Student: The target is a helix-turn-helix domain-containing protein, possibly just one domain of it: MGKLDFLYRMELPHRAVAVYIYLSDRANKEGQCWPAVPTIAREIKLSEATVRRAIRDLRKAGLVETEQRYRTKGGKSSLLFQLKDR

The starting binder is a nanobody: EVQLLESGGGEVQPGGSLRLSCAASGSNFGTAYLSWYRQAPGKQREWVSTIILPNFTFYAESVKGRFTISRDNAKNTLYLQMSSLRAEDTAVYYCARSERFFIGDLGKADYWGQGTLVTVKP

Backbone model:
């Protein structure tokens, strides 16, 4: 598979690669998805803290942008993830 | 179409080793997420290990340090090297393939092999 080969060339932590692959599998055609951090953690057997660290790793690497979403009543919702080609 | 066939099972003494193989057919083997599961007599099938890239592997706590998952994309083959085997490792071992990444959810695997029996004799 060619589209994930760039991950071999980057020196990313294991947690970051796992989260990136998770997001990539679930992103729409615009490269966007919004799974909740607890959902990600449960589905790939990482702690929520580890998932949050992985998201920071991915932002620092330029692979993902995030935007906080809010419910109609103003409470926080899950993050919007925008995957970036590299 | 995807087909999975396990082999390498057998009887072994405690502390011994076995290497299981899973021959896979079908397209896109190199992009699929591959796993081993096992089912002991009278028990539910349980996750053992998953590999998603040559160096990205995940293991159940009960097998960590004793089992090694690997893949050979040129041969379309998944392996499980088992060492320091114990009586509780006795089970039918199944390989599984999924098209989306997840860990350990039986209901989300897309394809299953028929299984190979490993017996660790007392």

With each chain numbered sequentially, how does the nanobody sit?

Tutor: It lies mostly against the target's helices. In CDR1, Y33 rests on target I21 and D25 and hydrogen-bonds to D25. CDR2 covers target Y8, H14, V17 and I21. In CDR3, F101 nestles among target A18, I21, Y22 and I44, while R100, I103 and K108 reach target R26 and the stretch from E43 to K45. Framework W47 also meets target K45. All structures and outcomes here are computed predictions, not measurements.

Student: The starting design is the current lead, then. What does binder mutation F56->Q do?

Tutor: The modelled interaction gets much weaker. This CDR2 ring lies against target H14 and V17, and with glutamine there is no reliable bound arrangement. A flexible, polar amide probably cannot replace a flat, nonpolar face.

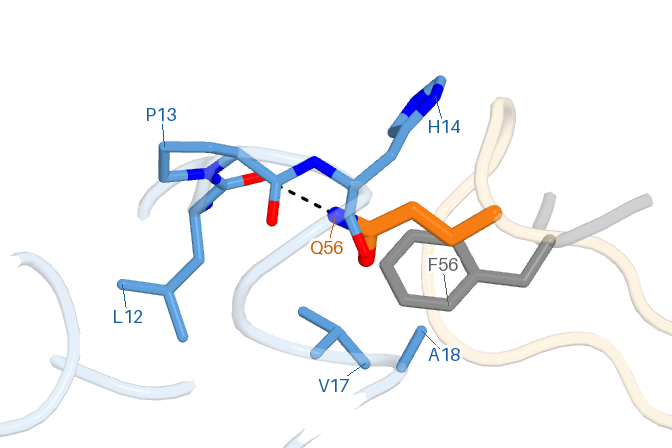
F56->Q near target H14, V17 and A18, with the old side chain gray, the new one orange and target residues blue. The close-ups each come from a single predicted structure, whose polar contacts are dashed; the text counts only contacts that most of the models share.

Student: And F56->H?

Tutor: It is predicted to be very harmful. The packing on target H14 and V17 gives way to an uncertain placement. Histidine is aromatic but smaller and more polar, so a ring alone seems insufficient.

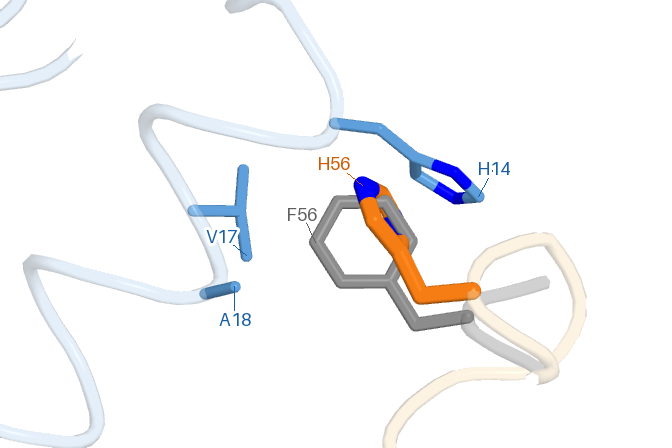
F56->H, overlaid on the earlier pose, beside target H14, V17 and A18.

Student: What about R100->Q in CDR3?

Tutor: That is predicted to be harmless, with no gain, so the current lead stays. Arginine touches target R26, placing two positive charges close together, while glutamine only grazes target D25 and R26. Relieved repulsion may offset lost packing. Elsewhere, binder L53 picks up target M1, and binder P54 leaves target Y8.

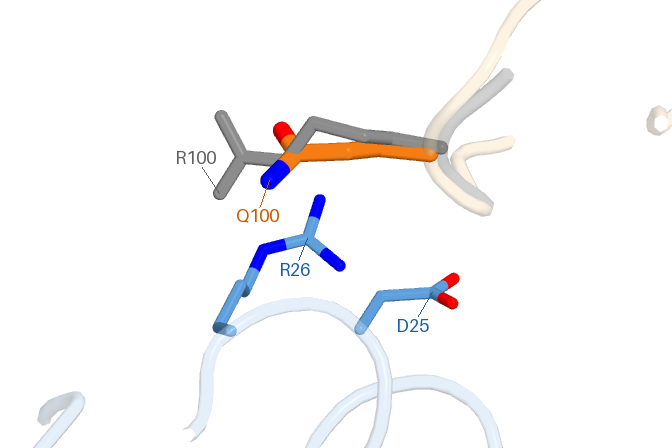
R100->Q beside target D25 and R26.

Student: How does Y33->D fare in CDR1?

Tutor: It makes the modelled interaction far weaker. Tyrosine supplies packing on target I21 and a hydrogen bond to target D25, whereas the variant has no convincing fit. Aspartate probably leaves a gap and puts negative charge near the acidic D25.

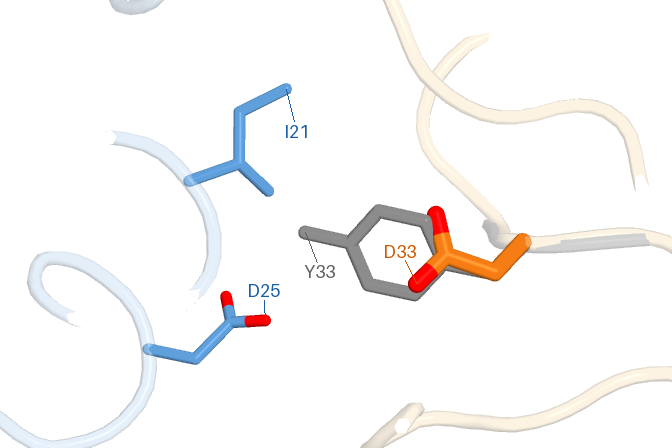
Y33->D, overlaid on the earlier pose, with target I21 and D25.

Student: What happens with I103->V in CDR3?

Tutor: The modelled interaction is about unchanged, and isoleucine stays. Both residues lean on target I44 and K45 and form a backbone-to-backbone hydrogen bond with target E43, so being one carbon shorter appears tolerable. Binder P54 again loses touch with target Y8.

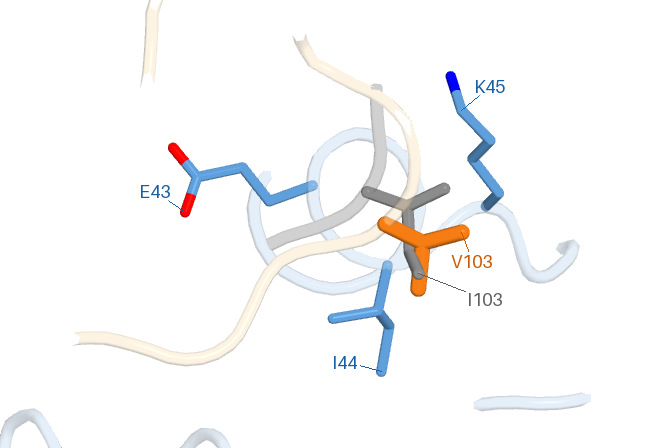
I103->V with target E43, I44 and K45.

Student: Suppose a step combines Y33->F and R100->Y.

Tutor: The pair is predicted to be very harmful, with no dependable complex. Phenylalanine lacks the hydroxyl that likely bonds to target D25, and tyrosine brings a bulky ring to the position beside target R26. Either or both could be responsible.

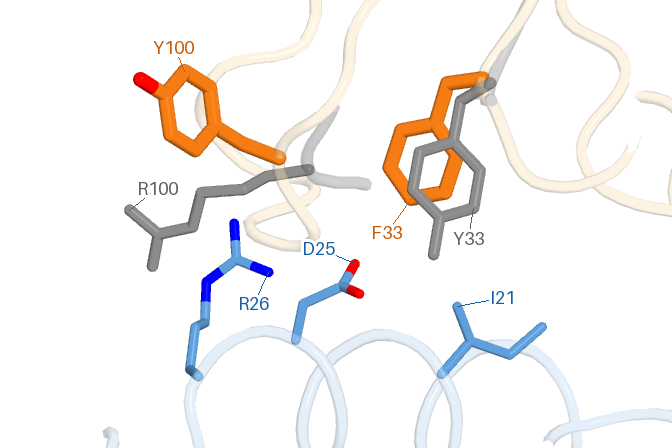
Y33->F and R100->Y, overlaid on the earlier pose, with target I21, D25 and R26.

Student: And N55->L together with I103->W?

Tutor: The modelled interaction weakens sharply. In the current lead, CDR2's N55 has a backbone hydrogen bond with target H14, and I103 fits against target I44 and K45. The variant's contacts cannot be trusted. Tryptophan may be too large, but its effect cannot be separated from leucine's.

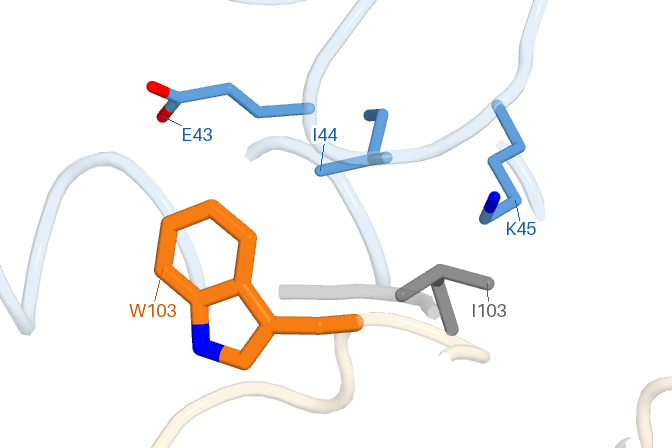
I103->W beside target E43, I44 and K45.

Student: What does R100->D do?

Tutor: It is predicted to be strongly harmful. One might expect aspartate to attract target R26 where arginine repels it, yet the binder no longer settles into a clear position. The contacts do not explain this, and lost packing alone seems insufficient, since glutamine is tolerated.

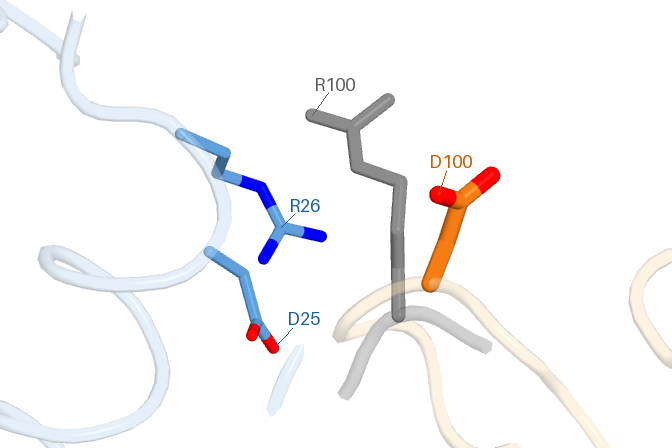
R100->D, overlaid on the earlier pose, near target D25 and R26.

Student: How about F56->Y?

Tutor: The modelled interaction becomes much weaker. Only a hydroxyl is added to the ring facing target H14 and V17, but no reliable fit remains. Taken with glutamine and histidine, this suggests the patch has little tolerance for polar groups.

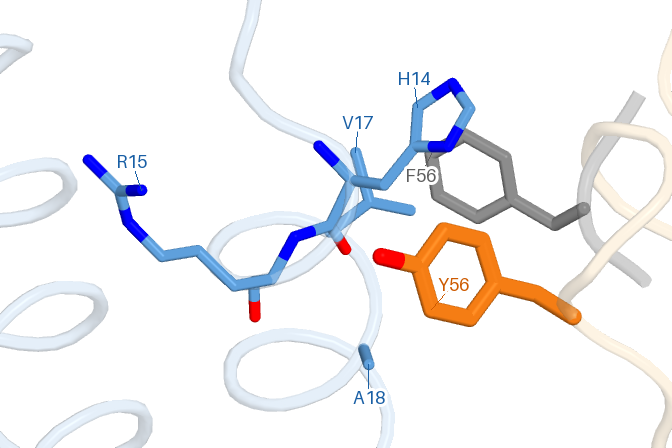
F56->Y with target H14, R15, V17 and A18.

Student: What comes of L34->M with K108->Q?

Tutor: This step is predicted to be helpful, and both mutations enter the current lead. CDR1 position 34 has no stable target contact before or after. In CDR3, K108 gives up its salt bridge with target E43, and glutamine finds no steady partner. Binder N55 gains packing on target Y8, and binder R100 on target D25, while binder W47 and P54 lose target K45 and Y8, respectively. These exchanges do not clearly explain the gain, and neither mutation can be credited alone.

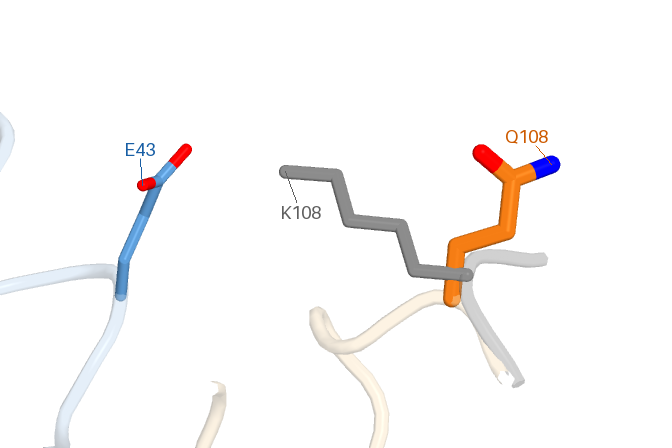
K108->Q beside target E43.

Student: On that new background, what does F58->Q do?

Tutor: It is predicted to be very harmful. In the current lead, this CDR2 phenylalanine covers target H14 and A18, and with glutamine the binder's placement is uncertain. Losing nonpolar cover over the helix is a plausible cause.

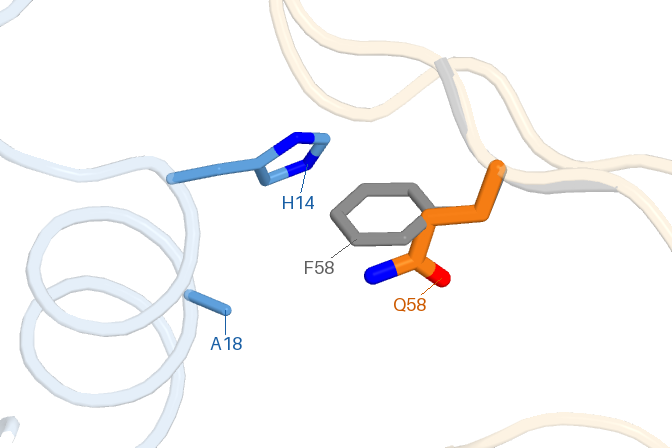
F58->Q, overlaid on the earlier pose, with target H14 and A18.

Student: And T31->I paired with F101->E?

Tutor: The modelled interaction gets far weaker, leaving no credible arrangement. T31 in CDR1 merely brushes target M1. F101 sits among target A18, I21, Y22 and I44, with backbone hydrogen bonds to target D25 and R26. A charge in that hydrophobic patch is the likelier problem, although the step does not isolate it.

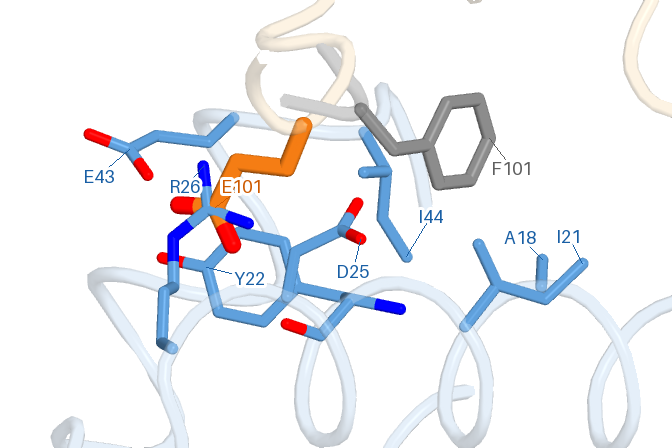
F101->E, overlaid on the earlier pose, among target A18, I21, Y22 and I44.

Student: What about Y33->R with I103->R?

Tutor: Together they are predicted to be severely harmful. Y33 normally lies on target I21 and D25, and I103 on target I44 and K45, but the variant has no well-defined position. Long, charged side chains may spoil the packing at either site, even with acidic target residues nearby.

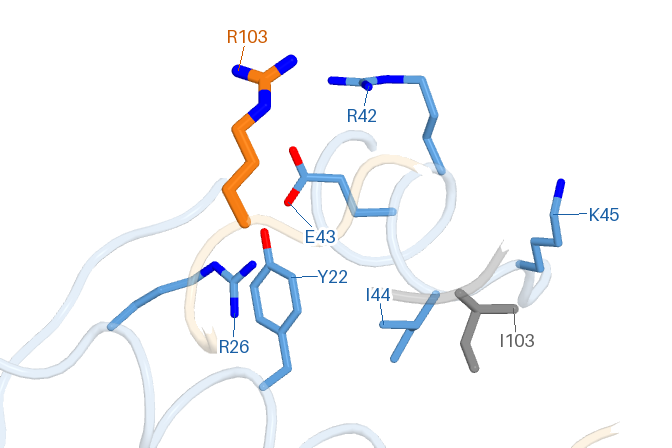
I103->R, overlaid on the earlier pose, near target E43, I44 and K45.

Student: How does N55->G turn out?

Tutor: The modelled interaction gets stronger, so glycine joins the current lead. Asparagine rests on target Y8, whereas glycine only skims target H14. Its neighbours take over: binder L53 and F56 now press against target Y8, and binder P54 forms a backbone hydrogen bond to it. Glycine's small size and backbone freedom may let CDR2 settle more closely.

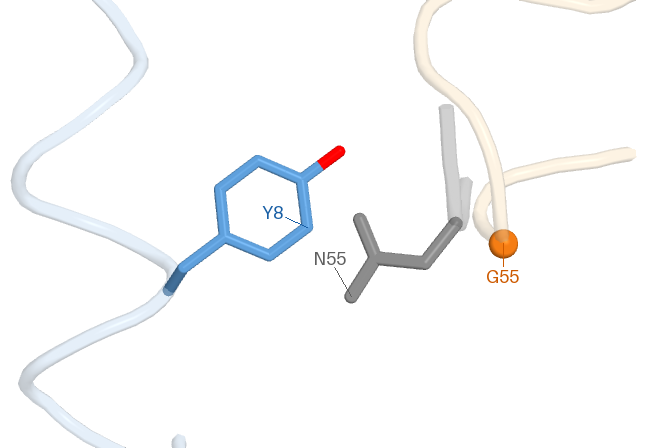
N55->G beside target Y8.

Student: What does F58->Y do from there?

Tutor: It is predicted to be highly harmful. Phenylalanine lies on target H14 and A18, while tyrosine yields no trustworthy complex. The hydroxyl may crowd the site or be buried without a partner. Both replacements tried here add polarity, which this surface seems to disfavor.

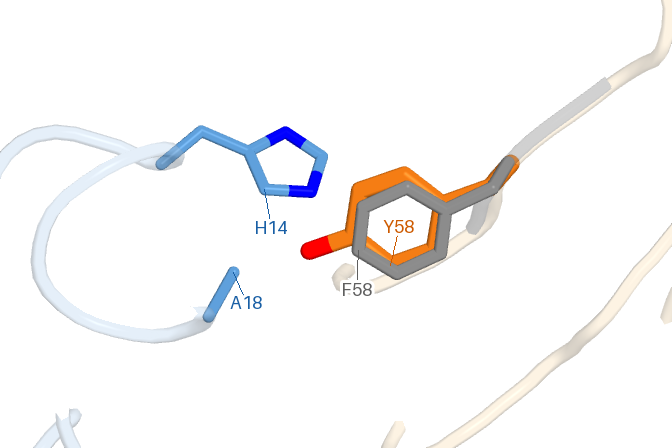
F58->Y, overlaid on the earlier pose, with target H14 and A18.

Student: And I103->L?

Tutor: That is predicted to be helpful, and it is carried forward. Leucine keeps the backbone hydrogen bond with target E43 and the packing on target I44 and K45, while binder Q108 gains a hydrogen bond to E43. Leucine branches farther from the backbone than isoleucine or valine, which may seat the loop better, though valine is compared on an earlier background.

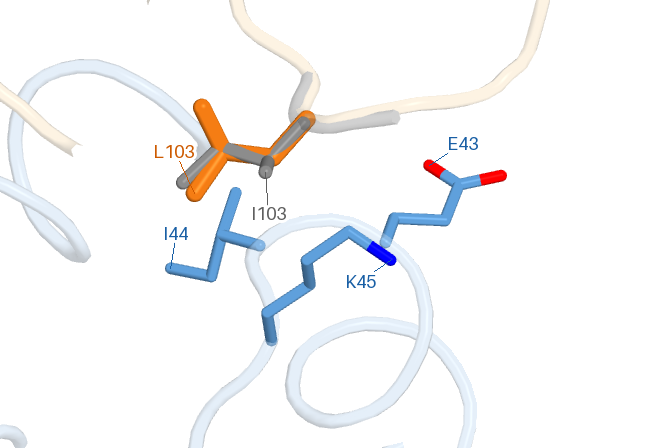
I103->L with target E43, I44 and K45.

Student: Which design ranks best overall?

Tutor: The one carrying L34->M, N55->G, I103->L and K108->Q. Its modelled interaction is far stronger than the starting design's, and its interface is confidently predicted. Its sequence is: EVQLLESGGGEVQPGGSLRLSCAASGSNFGTAYMSWYRQAPGKQREWVSTIILPGFTFYAESVKGRFTISRDNAKNTLYLQMSSLRAEDTAVYYCARSERFFLGDLGQADYWGQGTLVTVKP

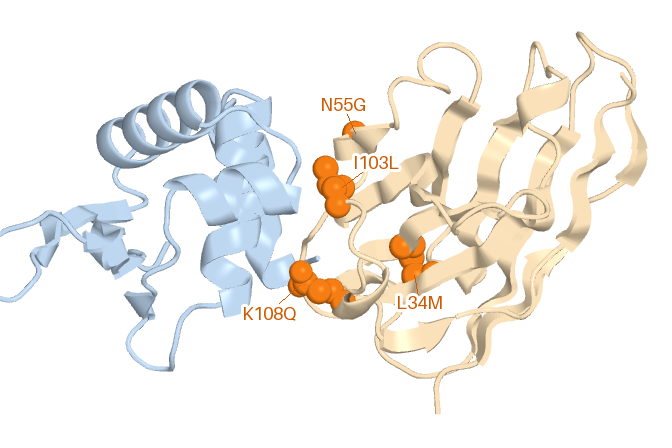
The whole final complex, with the target pale blue, the binder pale orange and side chains that differ from the start as orange spheres.

Student: So what does this target want from a binder?

Tutor: The predictions favor nonpolar cover over its helices, supported by hydrogen bonds. That means phenylalanine at binder 56 and 58, against target Y8, H14, V17 and A18, and tyrosine at 33, against target I21 and D25. Binder F101 appears central, judging by its contacts and a paired mutation. Position 103 suits a medium aliphatic side chain, preferably leucine, beside target I44 and K45. Glycine is favored at 55, where its neighbours engage target Y8, and binder M34 and Q108 are favored as a pair. Position 100 accepts arginine or glutamine.

The predictions disfavor polar replacements at binder 56 and 58, even tyrosine, and aspartate at 33 or 100. Charge at 101 and bulky or charged residues at 103 also look risky, though that evidence comes only from paired mutations.